# Antibody recognition of a phage SaV-like protein

The target is SaV-like, from an uncultured Caudovirales phage, and the sequence may be one domain of it.

Target: MSFFVKKAEPKEIKIPQRIRNLDRASLLQWFDNSIMSLGASFDKWRYHDGPIGEVDDAIIALNNIWEELQGRVDAHN

Starting antibody Fv, with heavy chain (HC) and light chain (LC) each numbered sequentially: VH: QVQLQESGPGLVKPSETLSLTCTVSGGSIDTGDHFWTWIRQSPGKGLEWIGHISINGSTIYNPSLKSRLTISIDTSKTQFSLKLSSVTAADTAIYYCVRAYLSIDKQIWGQGTMVTVSS VL: DIQMTQSPSSLSASVGDRVTITCQASQDGDAALNWYQQKPGKAPKLLIYDTDDLNTGVPSRFSGSGSGTDFTFTISSLQPEDIATYFCQHEDLNSMAFGGGTKVEIK

Folding the sequences together gives this model.
């Protein structure tokens, strides 16, 4: 069985309304916070018996904010 | 497993300050995109948001309560707290602490604690 | 401030029935609309966020729809474990408004 991925149109990602409602300054501040949170949660998992679920949450959070940032850049251009 | 537990007096006299603490176990309070939130539910009146605090130091309060309200975090004790001054019978409710995220659809609720304002 | 009018305040239905609950916002706020389930003695549980997105682990018989000021929550086939009170919530980072709740019972 082959697992070749077909070329497809990009699927629309639904970004949480809370993120879509942020002004630019707040969105950038939360992006910076999400970077810090990923690093901290990873360090806790790696060295301090922290839960992997918090690392997963930090990755998802960072990605959602990044998608909104990119979407605003694309709309401007 | 992250768990939240409210604690504080179940009975508060009118005009005094209601003080509650939410203790967080099994997870972090000093990281993440969390909103540390207080919500109350009065008998027969439903759910009312009180306010929240984020680790960025930002507090946002319900305008109807703002003049009497303080929410704070104590990272050394893994707790956040609520103070509501000058209480009346209208402040009688079940008080919940909640961890919510900005950017994902997760919430963790405490079990709630009943606070009665009575002479 | 946005006020949420939720209806009905209570209903009774049979197992397998389709149940519909509505919420109306006093104005279009461009905010998230969420739905919660609360069983007696328990904290509310988030079922649906952002109008129509099912929270993780929530059965597919639950759904939401709506736009602007008018929102609908549906249980496609009522089950005995769905006895609870349901709330809508209109939220943004600066405020939250909850509906008055709908108590759902089995006939």
């Amino acid at each position: 069985m082959s697992f070749f991925v077909k070329k497809a149109e990009p699927k629309e990602i639904k970004i949480p309304q809370r993120i879509r409602n942020l002004d630019r300054a707040s969105l950038l501040q939360w992006f910076d916070n999400s970077i810090m949170s990923l690093g901290a949660s990873f360090d806790k998992w790696r060295y301090h018996d922290g839960p992997i679920g918090e690392v997963d949450d930090a990755i998802i959070a960072l990605n959602n904010i990044w998608e909104e940032l990119q979407g605003r850049v694309d709309a401007h251009n | 497993q992250v768990q939240l537990q409210e604690s504080g007096p179940g009975l508060v006299k009118p005009s005094e300050t209601l003080s509650l603490t939410c203790t967080v176990s099994g997870g972090s309070i000093d990281t993440g995109d969390h909103f540390w939130t207080w919500i109350r539910q009065s008998p027969g009146k439903g759910l009312e948001w009180i306010g929240h605090i984020s680790i960025n130091g930002s507090t946002i309060y319900n305008p109807s309560l703002k003049s009497r309200l303080t929410i704070s975090i104590d990272t050394s004790k893994t707790q956040f707290s609520l103070k509501l001054s000058s209480v009346t019978a209208a402040d009688t409710a079940i008080y919940y602490c909640v961890r919510a995220y900005l950017s994902i659809d997760k919430q963790i609720w405490g079990q709630g604690t009943m606070v009665t304002v009575s002479s | 401030d946005i006020q949420m009018t939720q209806s009905p305040s209570s209903l009774s239905a049979s197992v397998g029935d389709r149940v519909t609950i509505t919420c109306q916002a006093s104005q279009d706020g461009d905010a998230a609309l969420n739905w919660y389930q609360q069983k007696p003695g328990k904290a509310p549980k988030l079922l649906i966020y952002d109008t129509d997105d099912l929270n993780t682990g929530v059965p597919s018989r639950f759904s939401g729809s709506g736009s602007g000021t008018d929102f609908t929550f549906t249980i496609s086939s009522l089950q005995p474990e769905d006895i609870a009170t349901y709330f809508c919530q209109h939220e943004d980072l600066n405020s939250m408004a909850f509906g008055g709740g709908t108590k759902v019972e089995i006939k």

All complexes here are computer models, and every binding outcome is predicted from them rather than measured.

## HC T31Q + LC D30Q

This candidate comes out level with the starting design, which remains the baseline. In CDR-H1, HC T31 rests against target A40, whereas the longer glutamine hydrogen-bonds to target S37 and E54. LC Q30 keeps a backbone bond to target N21 and adds one to Q17. The extra polar contacts bring no net gain.

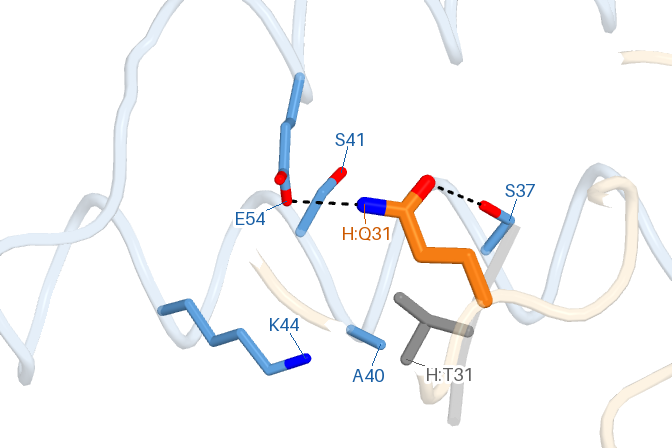
HC T31Q near target S37, A40 and E54, with the old side chain gray, the new one orange and target residues blue. Throughout, dashed lines are the polar contacts of just the one model drawn; the text follows the consensus of the predictions, so the two can differ.

## HC N56G + LC D52G

The prediction hardly moves, and neither swap is kept. HC N56 only grazes target Q29, W30 and N33, so glycine has little to lose there. LC G52 gives up a salt bridge to target K14, perhaps tolerably because LC D53 also pairs with that lysine.

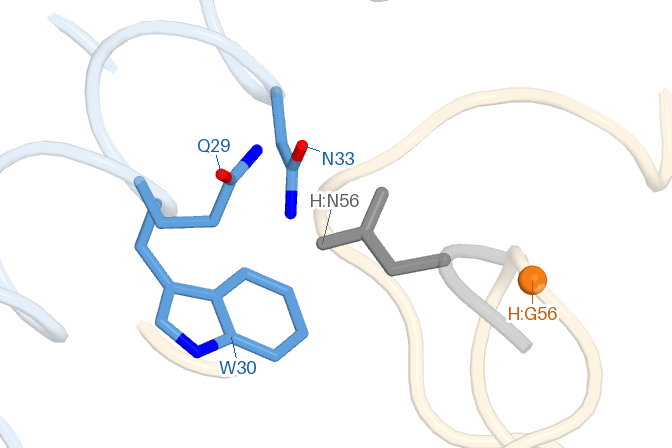
HC N56G beside target Q29, W30 and N33.

## HC D30P + HC L102W + LC D30S + LC D50G

These swaps finish about even with the baseline and are set aside. HC P30 loses the salt bridge to target K44, while the LC swaps shed bonds to target N21 and Q17. In CDR-H3, HC W102 still lies against target W30, trading contact with L22 for R18. A larger hydrophobic residue evidently fits this pose.

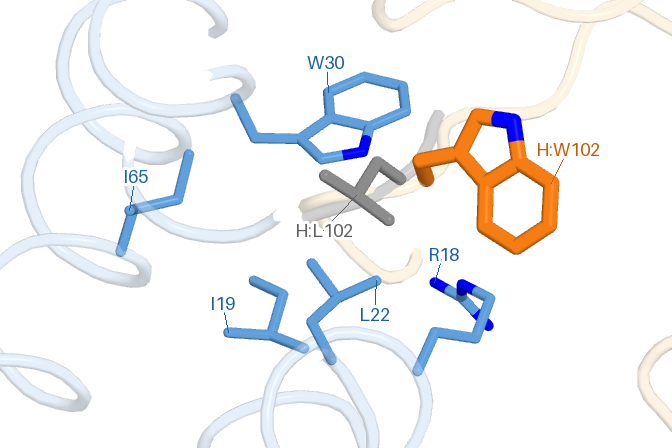
HC L102W among target R18, L22 and W30.

## HC Y101N + HC L102D

This pair comes out far behind in the prediction and is dropped. No reliable pose emerges, so only the old contacts offer clues. HC Y101 lies against target D57 and bonds to it, and HC L102 covers target L22 and W30. Small polar replacements probably forfeit that packing, with aspartate bringing charge to a greasy patch.

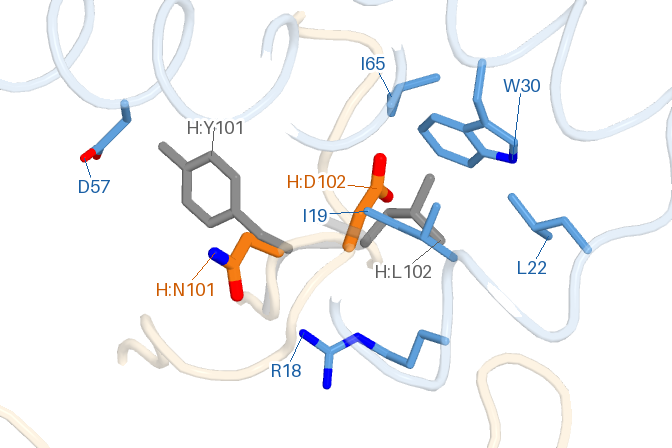
HC Y101N + HC L102D overlaid on the earlier pose, near target L22, W30 and D57.

## HC F35V + HC S54I + HC K106Y + LC D30A

The candidate falls behind, leaving the baseline in place. In the baseline, HC F35 and S54 touch target W30, HC K106 forms a salt bridge with target D57, and LC D30 bonds through its backbone to target N21. Losing the ring or the positive charge could matter, but the model settles on no dependable pose and no swap is isolated.

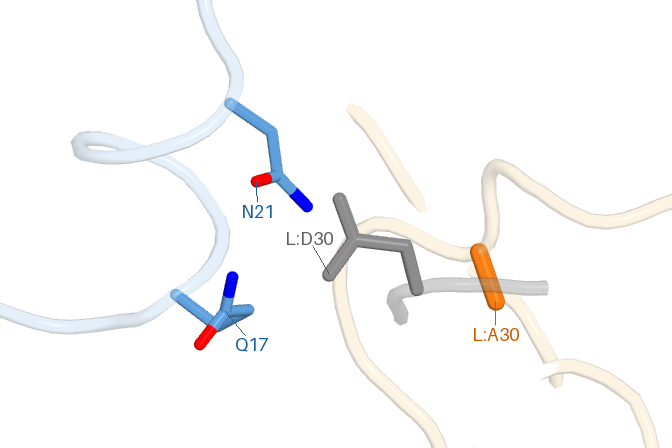
LC D30A beside target Q17 and N21.

## HC G32S + HC Y101F

The result is a predicted tie, so the baseline stands. HC S32 retains the backbone bond to target S37 and adds contact with N33. HC F101 loses the hydrogen bond to target D57 but still presses against it, suggesting that the tyrosine hydroxyl is dispensable.

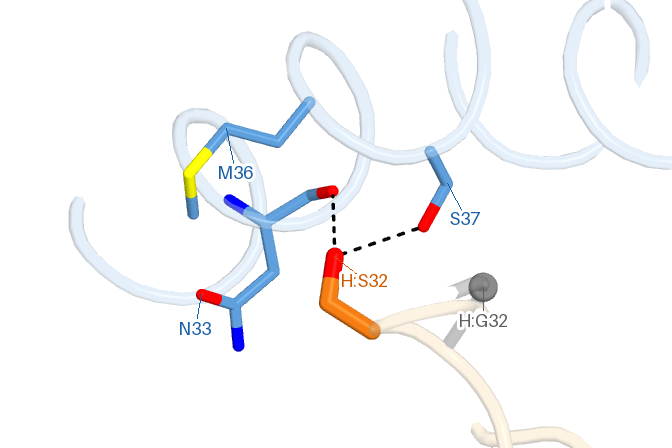
HC G32S beside target N33 and S37.

## LC D53N + LC E91S

Again the prediction is essentially unchanged, and the swaps are not retained. LC N53 stays against target K14 without a salt bridge, and LC S91 replaces the salt bridge to target R18 with a hydrogen bond. Neutral polar residues seem adequate here.

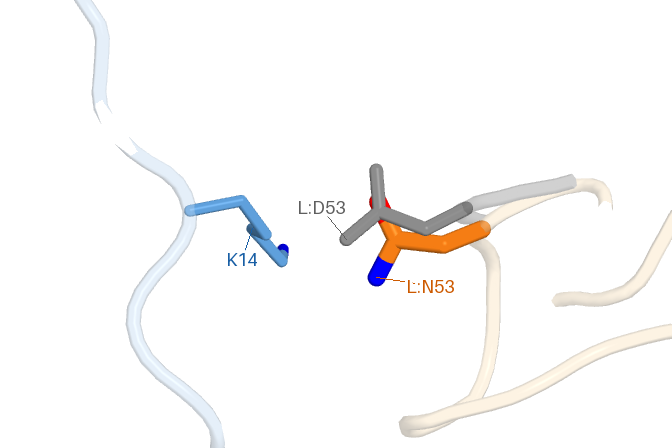
LC D53N beside target K14.

## HC D33F + HC H34Y

This candidate comes out far ahead in the prediction and becomes the baseline. HC D33 touches target W30, and HC H34 scarcely reaches it. Their replacements face a different helical surface: F33 lies on target S37, D57 and A58, while Y34 both contacts and hydrogen-bonds to D57. HC R99 also gains a salt bridge to D57, and HC Y101 bonds to the target backbone at D57 and A61.

Aromatic rings can cover the shallow surface that serine and alanine leave on a helix, and removing an aspartate may ease the approach to acidic D57. The credit belongs to the pair.

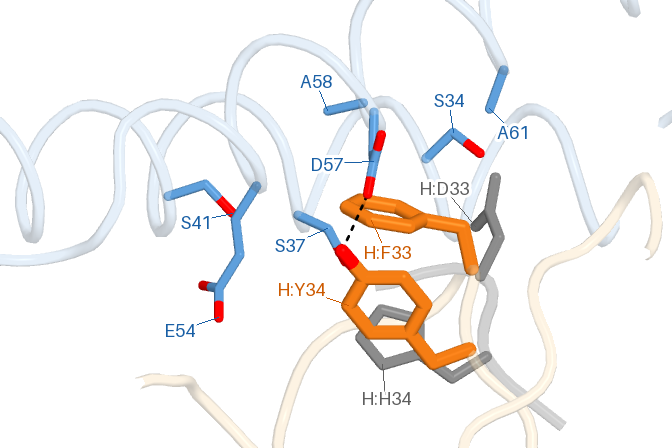
HC D33F + HC H34Y near target S37, D57 and A58.

## HC Y34H + HC L102W

The combination lands far behind, without a trustworthy pose, and is discarded. It removes the tyrosine that engages target D57 and enlarges HC L102, which now sits among target I19, W30 and I65. Since tryptophan was tolerated earlier, suspicion falls on losing HC Y34, although the rearranged interface may also have less room at HC 102.

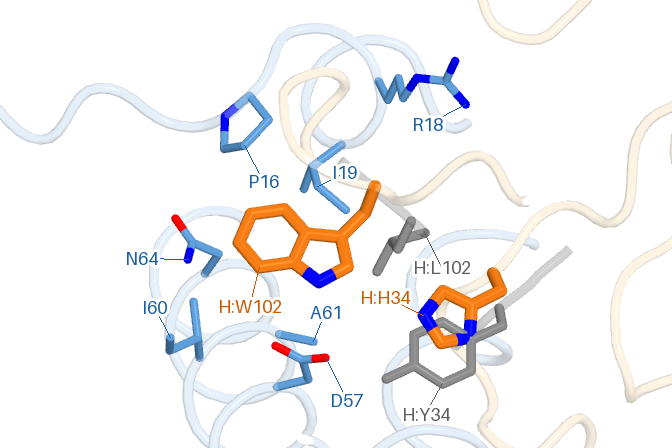
HC Y34H + HC L102W near target R18, I19 and D57.

## HC D30E + HC N56Y + HC L102K + LC E91N

A large predicted setback leaves the baseline unchanged. HC D30 and LC E91 normally pair with target K44 and R18, respectively, and HC N56 is peripheral. No credible pose shows what replaces these contacts. Other swaps at those positions were tolerated, making the charged HC K102, aimed at target I19, W30 and I65, the likeliest cause.

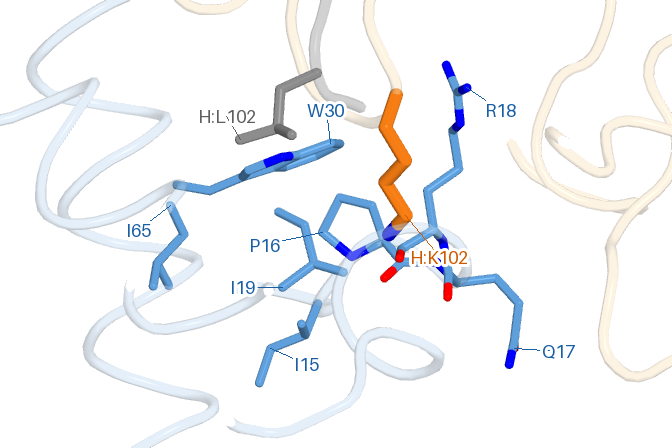
HC L102K overlaid on the earlier pose, near target I19, W30 and I65.

## HC G32A + HC L102E

These swaps also come out far behind and are not carried forward. HC A32 preserves the backbone bond to target S37 and adds contacts with W30 and N33. HC E102 bonds to target N64 but lies among nonpolar P16, I19, W30 and A61. Stripping water from a carboxylate there probably costs more than the bond repays.

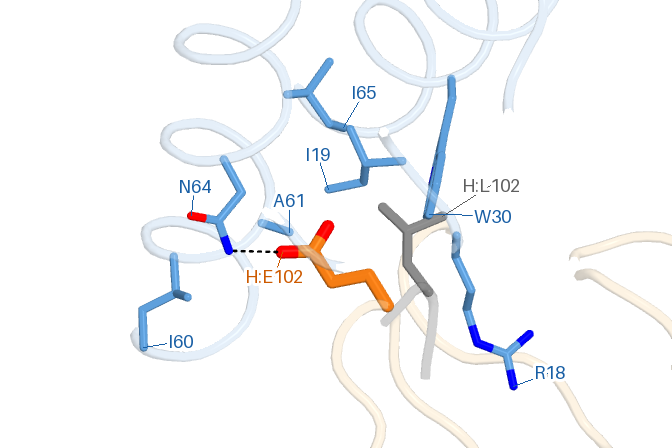
HC L102E among target I19, W30, A61 and N64.

## HC S28E + HC N56T

The baseline holds, with this candidate far behind in the prediction. HC S28 hydrogen-bonds to target K44 and E54, whereas glutamate merely brushes K44 and may be repelled by E54. HC 56 stays marginal to target N33 either way, so the lost serine is the more plausible explanation.

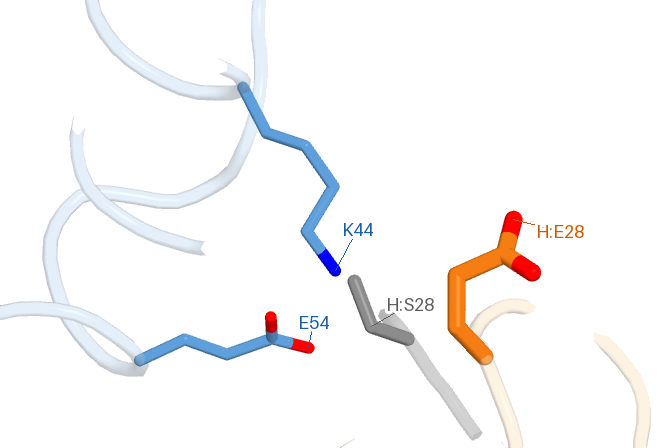
HC S28E beside target K44 and E54.

## HC T31N + HC I104T

This pair comes out ahead in the prediction and is adopted as the baseline. HC T31 makes only glancing contacts, but asparagine settles against target S37 and bonds to E54. HC T104 keeps isoleucine's contact with target R18 and adds a hydrogen bond. Both suit their polar neighbors, although similar bonds from HC Q31 brought no net gain earlier, and neither swap is tested alone.

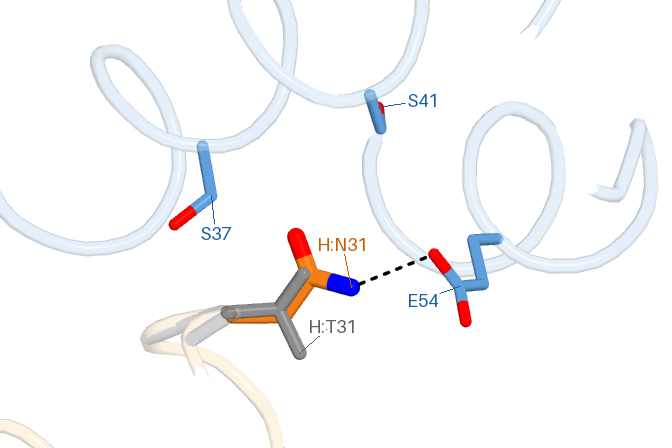
HC T31N beside target S37, S41 and E54.

## HC I29V + HC D105H

The prediction puts this candidate behind, and it is dropped. Neither position touches the target steadily, before or after, so direct contacts do not explain the loss. Their neighbors do change: HC N31 stops resting on target S37, and HC T104 lets go of R18. The swapped residues may help shape their loops.

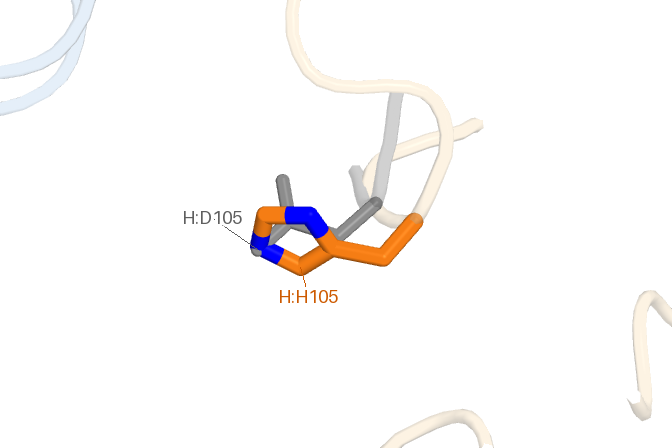
HC D105H, with no target residue close enough to be drawn.

## HC G57V + HC Y101F

The candidate draws level, and the baseline is retained. In CDR-H2, HC V57 reaches target W30, which glycine does not. HC F101 exchanges tyrosine's bonds to the target backbone at D57 and A61 for packing on I60 and A61, apparently a fair trade.

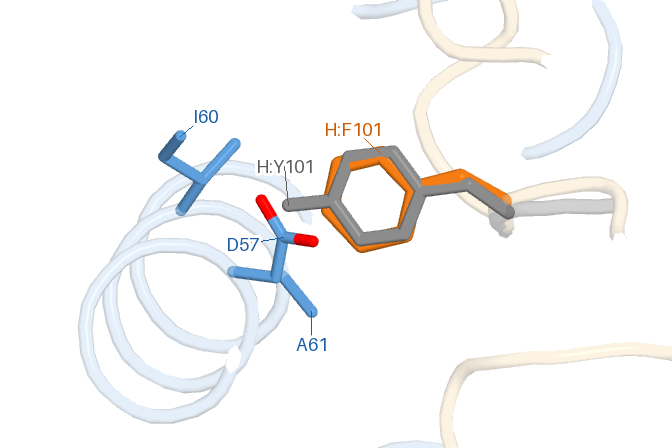
HC Y101F against target D57, I60 and A61.

## HC Y101F + HC L102I + HC S103A + HC Q107E

These swaps come out ahead in the prediction and are all kept. HC F101 again covers target D57, I60 and A61. HC I102 stays on target I19 and W30, exchanging I65 for R18. HC A103 loses serine's bond to target N64, and HC 107 has no stable contact in either form. A less polar CDR-H3 tip may fit this hydrophobic surface better, but Y101F gave no net gain in earlier combinations, and the contributions cannot be separated.

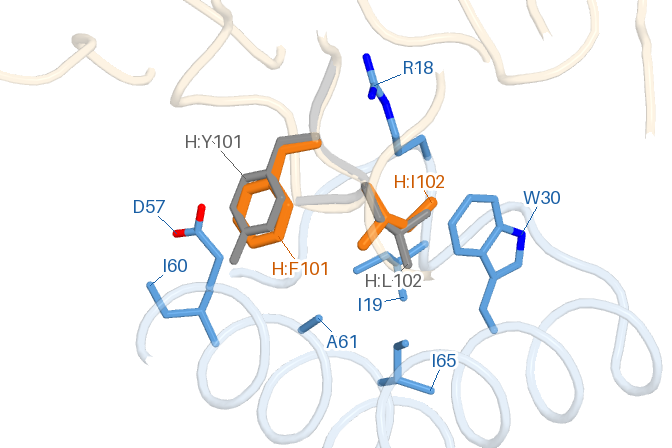
HC Y101F + HC L102I near target R18, I19, W30, I60 and A61.

## What the target asks of a binder

The best design overall: VH: QVQLQESGPGLVKPSETLSLTCTVSGGSIDNGFYFWTWIRQSPGKGLEWIGHISINGSTIYNPSLKSRLTISIDTSKTQFSLKLSSVTAADTAIYYCVRAFIATDKEIWGQGTMVTVSS VL: DIQMTQSPSSLSASVGDRVTITCQASQDGDAALNWYQQKPGKAPKLLIYDTDDLNTGVPSRFSGSGSGTDFTFTISSLQPEDIATYFCQHEDLNSMAFGGGTKVEIK

It carries HC T31N + D33F + H34Y + Y101F + L102I + S103A + I104T + Q107E with the original LC. It comes out far ahead of the start in the prediction, with a confidently modeled interface.

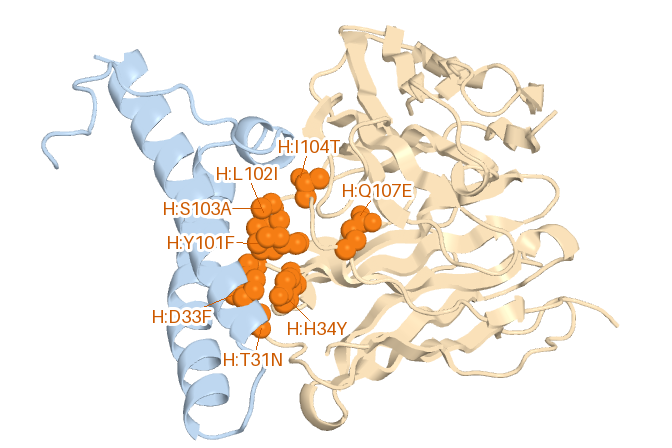
The final complex, with the target pale blue, the binder pale orange and side chains that differ from the start as orange spheres.

The predictions favor aromatics at HC 33 and 34, against the target helices bearing S37 and D57, and another at HC 101 over target D57, I60 and A61. HC 102 is best hydrophobic and leucine-sized, facing target I19 and W30, with HC F35 also on W30.

Polar partners surround this core: HC S28 for target K44 and E54, HC N31 for E54, HC T104 beside R18, and the positive HC R99 and K106 for D57. LC acids meet target K14 and R18, but the early candidates suggest some freedom there.

The predictions argue against charge at HC 102, glutamate at HC 28 and reverting HC Y34, though each was tested only alongside other swaps. They also counsel care at HC I29 and D105, which may support the interface without touching the target.